Mutations at the interface of an antibody Fv with a helix-turn-helix domain-containing protein from Bifidobacterium

The site on this target posed a mixed chemical problem. Helical segments presented basic residues (K16, K31, R36, R44) close to acidic ones (D15, E27, E69), and the loop K22-F23-S24 offered a positive charge, an aromatic ring and exposed backbone within three positions. A second loop, G64-C65-D66, added more backbone and another acid. A binder therefore had to pair charges correctly, cover apolar surface and satisfy backbone polar groups together. All of the structures and binding effects described here were computed by a structure prediction model; none was measured in a laboratory.

Target sequence: MDSMKYSATVAKRVDKALSSAKFSVSEASEKSGIPRVTLTRRLRYPASSPFTVRELHQIAEAIGCDVSEFFIRDKKS

Starting antibody, heavy-chain and light-chain variable domains: VH: QVQLKESGPGLVAPSQSLSITCTVSGFSLTRYNISWIRQPPGKGLEWLGVIYLKSGGSYNSAFLSRLSISKDNSKSQVFLKMNSLQTDDTAIYYCVRLEGPGYDVWGAGTTVTVSS VL: DVLMTQTPLSLPVSLGDQASISCRSSQSLDKDDIHNHLEWYLQKPGQSPQLLIYKVSNRASGVPDRFSGSGSGTDFTLKINRVEAEDLGLYYCFQANSRPWTFGGGTKLEIK

Structure prediction before any mutation:
Amino acid sequence: MDSMKYSATVAKRVDKALSSAKFSVSEASEKSGIPRVTLTRRLRYPASSPFTVRELHQIAEAIGCDVSEFFIRDKKS
Amino acid sequence: QVQLKESGPGLVAPSQSLSITCTVSGFSLTRYNISWIRQPPGKGLEWLGVIYLKSGGSYNSAFLSRLSISKDNSKSQVFLKMNSLQTDDTAIYYCVRLEGPGYDVWGAGTTVTVSS
Amino acid sequence: DVLMTQTPLSLPVSLGDQASISCRSSQSLDKDDIHNHLEWYLQKPGQSPQLLIYKVSNRASGVPDRFSGSGSGTDFTLKINRVEAEDLGLYYCFQANSRPWTFGGGTKLEIK
């Protein structure tokens, strides 16, 4: 998986986690400290505006989940 | 089978504290958020709060000073504590599983009556 | 707090009729969010509530296709195409877009 597809997959997992915990983008922004415009860009355009590791940690803390949920697990060989 | 079961005191005197235990089965508290929702007699539903997977929660601001929600993942239990009960806290109290679609599985509820 | 106002409060119908329930919010539910968590619940007599509709228009698992949801902004509607006897009870709209999350006051669907 190339890095742009990886970033898009991470953003889809963040979006799913926000939806499952019933966080609006505005609430997630407020609680995580990530500006709303930035968070929206990460979710809508993840290839050109990917989440940083710091931002993923901030979101996980804000919505009470484990940050590992956002990363793609390696397949067993 | 997914199930939530509330266990509470039934009758509580005014000014005392309420403690309700929700025991879940068929799923892990490490994978699903849990909310408390109540329904006063002859009235609508009222959201009290949610407890998240790992840590933290969110409470209805109307109850913030007297409500706490906690859990023990290893015992599959979620706890509601509410202080300073008044007669208008009489209600059916539900614990409810939160999923991406919404509140997909509800407990049967436990009736709490606040009366002298 | 977001106030959710349901109309009508009581809706008597004959079996086979179409029923329509309105839910209005005191502020826009989809102004600032990618997801709109506007939901509908049915509480049948003597039962706990059950999820019918989520994200405005999606039917929950096992919900018949005679139920449909629509709307945007502040104005949302639940429709039941051909009412059956098992549809009796209290219908609640619910918003999970802004904390505290709030229910509407309820609409009682009753058969004439």

Residues were numbered sequentially along each chain, not by an antibody scheme. In the starting model, heavy-chain CDR-H2 lay on the G64-D66 loop, where K54 formed a salt bridge with target D66. Heavy-chain CDR-H3 and light-chain CDR-L3 met around target K22, and light-chain CDR-L1 ran along the helices. This antibody was the first parent sequence.

Heavy-chain G100->K, in CDR-H3, was expected to reduce affinity, and the parent sequence was kept. G100 had made a backbone hydrogen bond to target K22. K100 instead lay against K16 and S20, and the neighboring P101 also lost its backbone bond to K22. A likely reason is that a third positive charge was unwelcome beside K16 and K22.

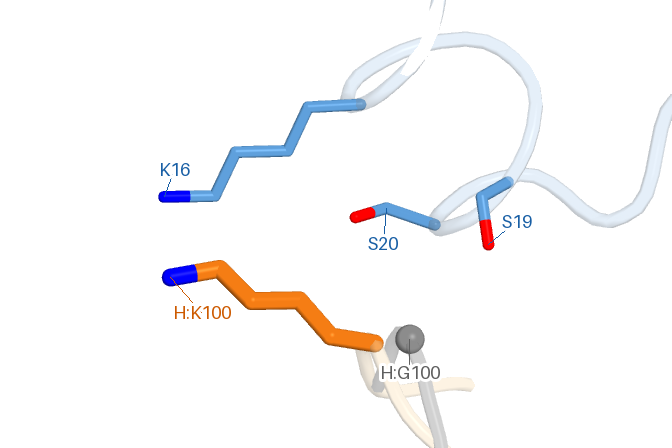
Heavy-chain G100->K near target K16, S19 and S20, with the old side chain in gray, the new one in orange and target residues in blue. Here and below, any dashes link polar atoms that lie close in one sampled model; the text follows the consensus of the predictions, so the two can differ.

The next mutant paired heavy-chain L53->T in CDR-H2 with G100->A in CDR-H3. It was expected to enhance affinity and became the parent sequence. T53 bonded to the G64 backbone through its side chain, where L53 had used its own backbone. A100 made backbone hydrogen bonds to both S20 and K22, and heavy-chain N33 gained a bond to the S20 backbone. Alanine probably suited position 100 because it is small and uncharged, but the two contributions were not separated.

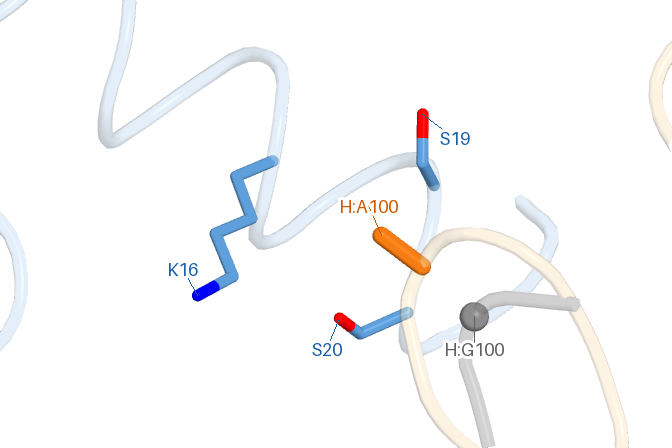
Heavy-chain G100->A near target K16, S19 and S20.

Light-chain N97->D and S98->T, both in CDR-L3, were expected to leave affinity about unchanged, so the parent sequence stayed. Position 97 touched S24 and E27 only lightly before and after, and T98 lost the faint contact S98 had made with E27. An acid facing E27 offered no obvious charge advantage.

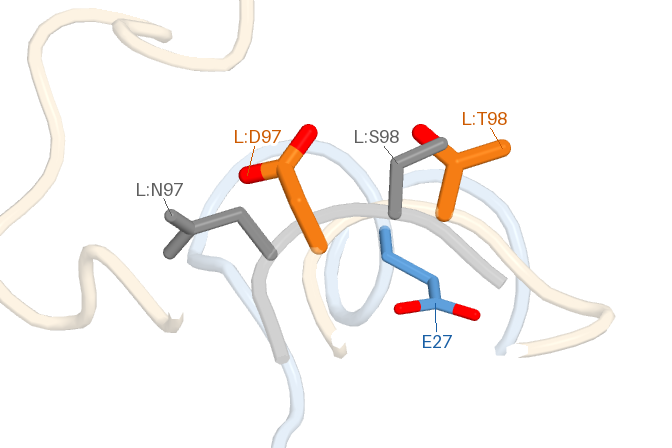
Light-chain N97->D and S98->T near target E27.

Light-chain N36->T, in CDR-L1, was likewise expected to make little difference and was not carried forward. Neither side chain had a steady contact with the target. Hydrogen bonds from the nearby light-chain H35 and H37 disappeared from the model, yet the prediction hardly moved.

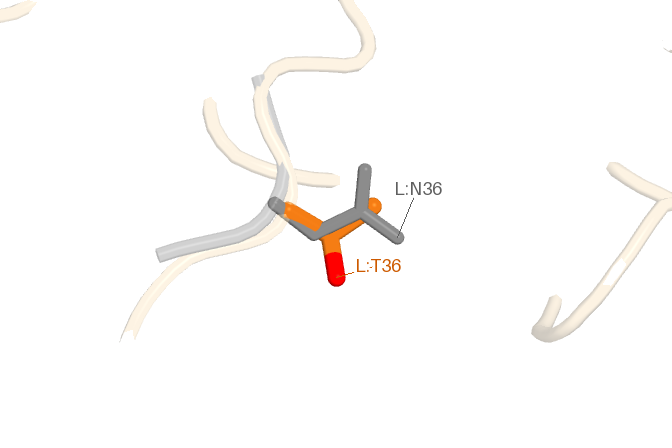
Light-chain N36->T, with no target residue close enough to be drawn.

Heavy-chain L98->D, in CDR-H3, was expected to reduce affinity, and the parent sequence was retained. L98 had covered S20 and K22, whereas D98 made only slight contact with them. Bonds from heavy-chain N33 and light-chain H35 and H37 were lost as well. An acid near K22 might seem attractive, but it apparently did not make up for the missing apolar bulk.

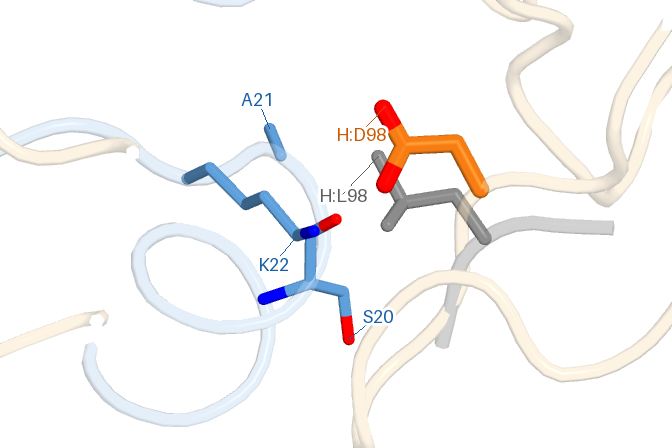
Heavy-chain L98->D near target S20, A21 and K22.

A double light-chain mutant, E39->I in CDR-L1 with A96->H in CDR-L3, was expected to reduce affinity and was set aside. E39 had held a salt bridge with K22; I39 merely grazed that lysine. H96 kept its packing on K22 and added a side-chain bond to the K22 backbone. Loss of the negative charge at position 39 is a plausible cause, though the pairing leaves the share of each mutation open.

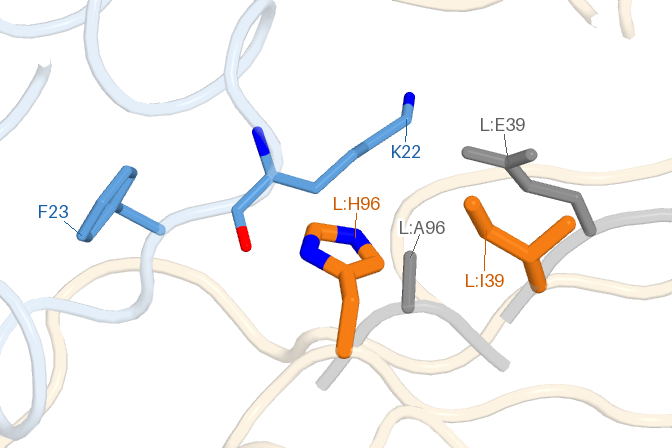
Light-chain E39->I and A96->H near target K22 and F23.

Two prolines were then introduced together, heavy-chain K54->P in CDR-H2 and light-chain D33->P in CDR-L1. This mutant was expected to reduce affinity greatly, and the parent sequence remained in place. P54 still lay on G64 and C65 but lost the salt bridge with D66 and the backbone bond to G64. P33 lost a salt bridge with R44. Proline carries no charge to replace either one, although the model could not say which substitution did more harm.

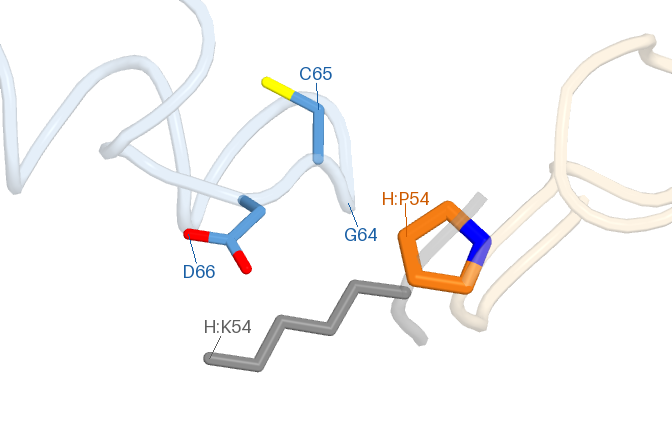
Heavy-chain K54->P near target G64, C65 and D66.

Light-chain H37->Y, in CDR-L1, was expected to enhance affinity and was adopted into the parent sequence. H37 had rested on S19 and K22 and bonded to K22. Y37 covered both of those residues and F23 as well, and its side chain bonded to the F23 backbone. The gain probably reflects a larger aromatic surface that kept a polar group, and no other mutation accompanied it.

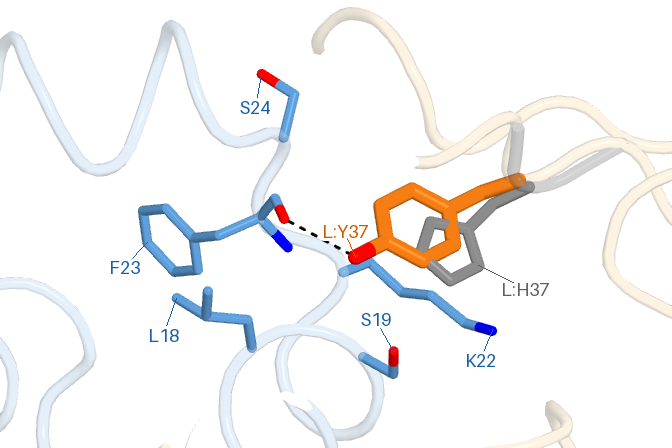
Light-chain H37->Y near target L18, S19, K22, F23 and S24.

Heavy-chain L98->T, again in CDR-H3, was expected to reduce affinity, leaving the parent sequence as it was. L98 had packed against S20, A21 and K22; T98 only brushed S20. Backbone bonds to K22 from heavy-chain A100 and P101 were lost, despite a new salt bridge between heavy-chain D104 and K22. Like aspartate before it, threonine was smaller and more polar than leucine, which probably left this patch poorly covered.

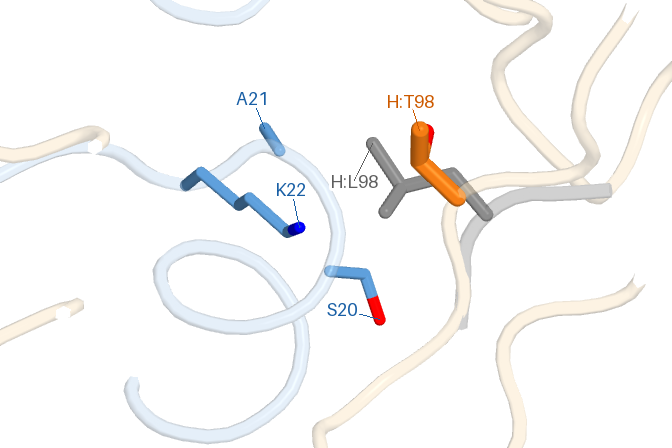
Heavy-chain L98->T near target S20, A21 and K22.

Heavy-chain K54->R in CDR-H2, combined with light-chain N97->Q in CDR-L3, was expected to leave affinity essentially the same, and neither mutation was kept. R54 reproduced every K54 contact, including the salt bridge with D66, as expected when one basic side chain replaces another. Q97 touched S24 and E27 only weakly.

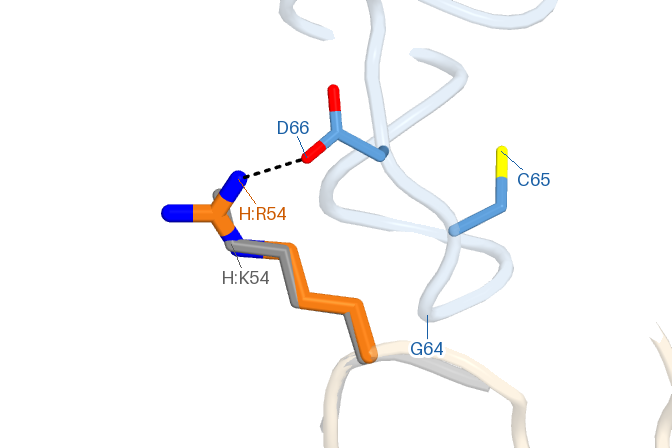
Heavy-chain K54->R near target G64, C65 and D66.

Light-chain D33->E, in CDR-L1, was expected to have no clear effect on affinity and was not carried forward. D33 had packed on S24 and V25 and bonded to the backbones of V25 and S26. E33 kept both backbone bonds and added one to the S26 side chain, but lost its packing on V25. The acid was preserved, which may be why so little changed.

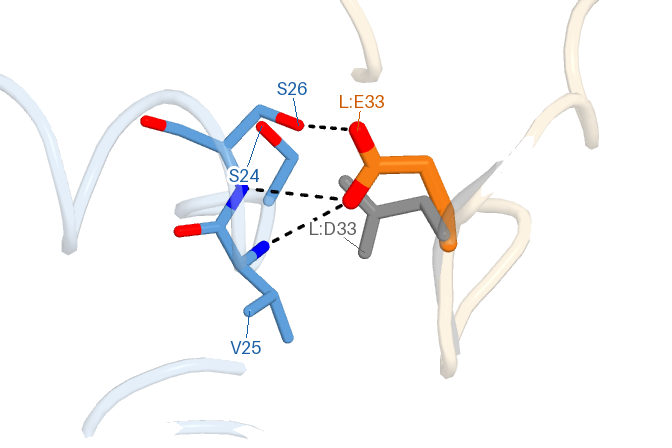
Light-chain D33->E near target S24, V25 and S26.

Heavy-chain T30->V in CDR-H1 was tested with light-chain Y37->W in CDR-L1. The pair was expected to reduce affinity, so the parent sequence was unchanged. Position 30 made the same slight contact with E69 either way. W37 stayed on S19 and K22 but gave up F23, both its packing and the backbone bond. The larger ring evidently did not replace what tyrosine had provided, though a contribution from V30 cannot be excluded.

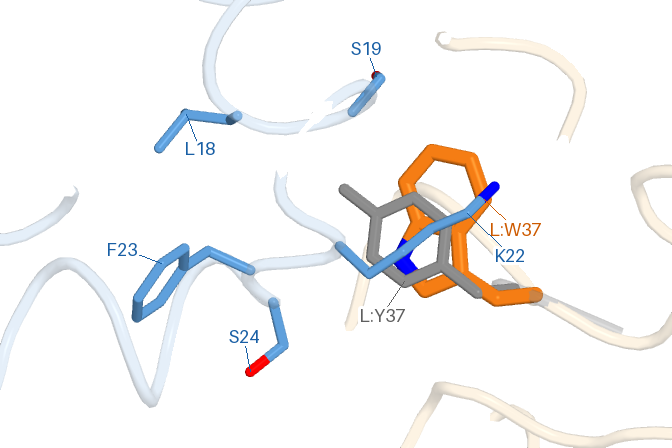
Light-chain Y37->W near target L18, S19, K22, F23 and S24.

Two heavy-chain mutations, Y52->F in CDR-H2 and G102->S in CDR-H3, were expected together to reduce affinity and were discarded. F52 packed on F23, I63 and G64 just as Y52 had, so its own contacts do not explain the result. S102 lost a faint contact with K22, and backbone-directed bonds from heavy-chain N33 to S20 and from A100 to K22 vanished. Which mutation was responsible stayed unresolved.

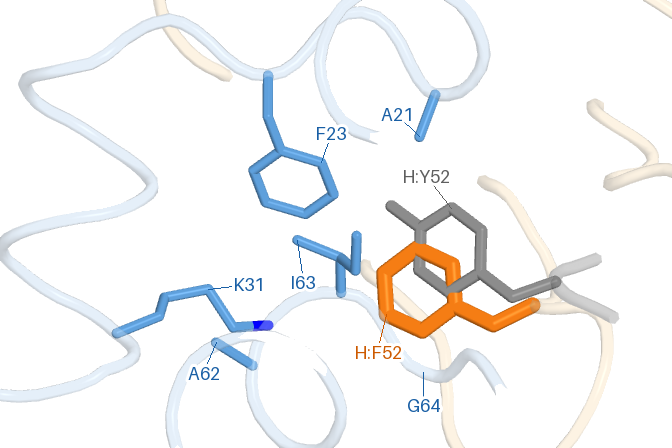
Heavy-chain Y52->F near target F23, I63, G64 and neighboring residues.

Heavy-chain S58->D, in CDR-H2, was expected to leave affinity about level, and the parent sequence held. S58 had no steady contact with the target, while D58 formed a salt bridge with K31, a match of opposite charges. Heavy-chain A100 lost its backbone bond to S20, which may have offset that gain.

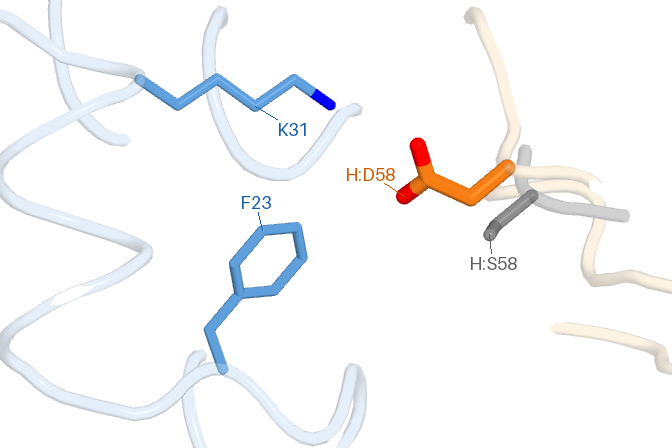
Heavy-chain S58->D near target F23 and K31.

The same heavy-chain S58->D was next combined with light-chain N97->Q in CDR-L3. Together they were expected to enhance affinity, and both entered the parent sequence. D58 again paired with K31, and Q97 now packed on S24, where N97 had only touched E27. The longer amide side chain may have helped it reach S24. Neither mutation had shown a clear benefit without the other, so the gain belongs to the combination.

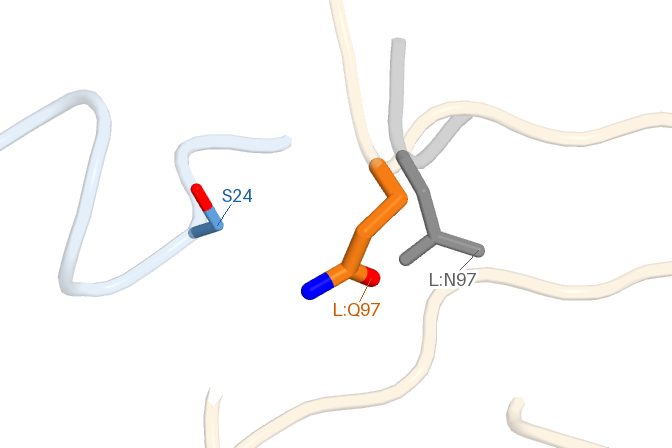
Light-chain N97->Q near target S24.

Heavy-chain P101->N in CDR-H3 and light-chain E39->Q in CDR-L1 were expected to reduce affinity as a pair, and the parent sequence was kept. N101 lost the backbone bond to K22 that P101 had made. Q39, having no charge, lost the salt bridge with the same lysine. Heavy-chain E99 gained a backbone bond to K22, but this evidently was not enough.

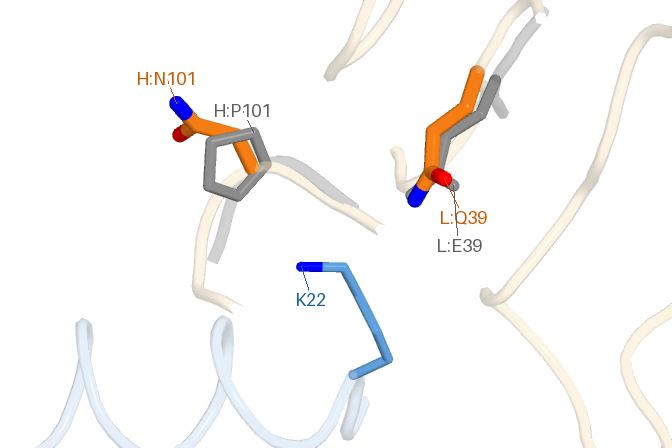
Heavy-chain P101->N and light-chain E39->Q near target K22.

Heavy-chain P101->E in CDR-H3, joined to light-chain D33->E in CDR-L1, was expected to enhance affinity and replaced the parent sequence. E101 only grazed K22 and lost the backbone bond of P101. E33, by contrast, packed on S24 and V25 and bonded to S26 and to the backbones of V25 and S26, where D33 had merely brushed R44. The contacts therefore point towards E33, but D33->E had looked neutral alone in an earlier parent, so the credit remains shared.

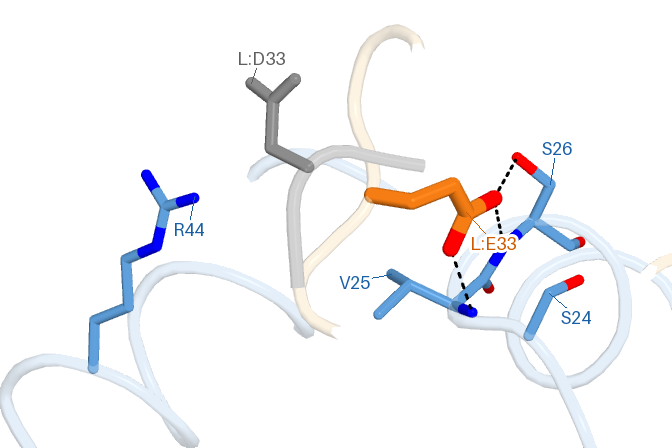
Light-chain D33->E near target S24, V25, S26 and R44.

That last mutant was the best overall, and its affinity was expected to be far higher than that of the starting antibody. It carried heavy-chain L53->T, S58->D, G100->A and P101->E, and light-chain D33->E, H37->Y and N97->Q.

Final antibody, heavy-chain and light-chain variable domains: VH: QVQLKESGPGLVAPSQSLSITCTVSGFSLTRYNISWIRQPPGKGLEWLGVIYTKSGGDYNSAFLSRLSISKDNSKSQVFLKMNSLQTDDTAIYYCVRLEAEGYDVWGAGTTVTVSS VL: DVLMTQTPLSLPVSLGDQASISCRSSQSLDKDEIHNYLEWYLQKPGQSPQLLIYKVSNRASGVPDRFSGSGSGTDFTLKINRVEAEDLGLYYCFQAQSRPWTFGGGTKLEIK

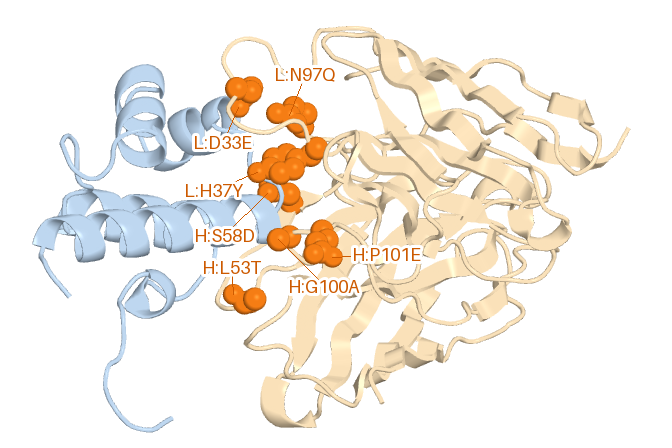
The whole final complex, with the target in pale blue, the binder in pale orange and the side chains that differ from the start as orange spheres.

Taken together, the predictions favored a binder that surrounded target K22 with apolar cover and a well-placed acid. Heavy-chain position 98 needed a bulky apolar side chain, since both aspartate and threonine were expected to weaken binding there. Light-chain position 39 appeared to need glutamate for its salt bridge with K22, although both replacements were tested alongside other mutations. Light-chain position 37 favored tyrosine, which joined aromatic cover of F23 to a backbone hydrogen bond; tryptophan looked poorer, with some doubt from its partner mutation. Heavy-chain position 100 favored a small residue and not lysine.

At the G64-D66 loop, heavy-chain position 54 called for a basic side chain opposite D66: arginine served about as well as lysine, and proline should be avoided. Light-chain position 33 tolerated either acid, with glutamate present in the best design, while proline there was part of the worst mutant. An acid at heavy-chain position 58 could pair with K31, but was expected to help only together with glutamine at light-chain position 97. The broader caution is that a new charge pair did not guarantee a predicted gain, particularly when it cost apolar cover or backbone bonds elsewhere.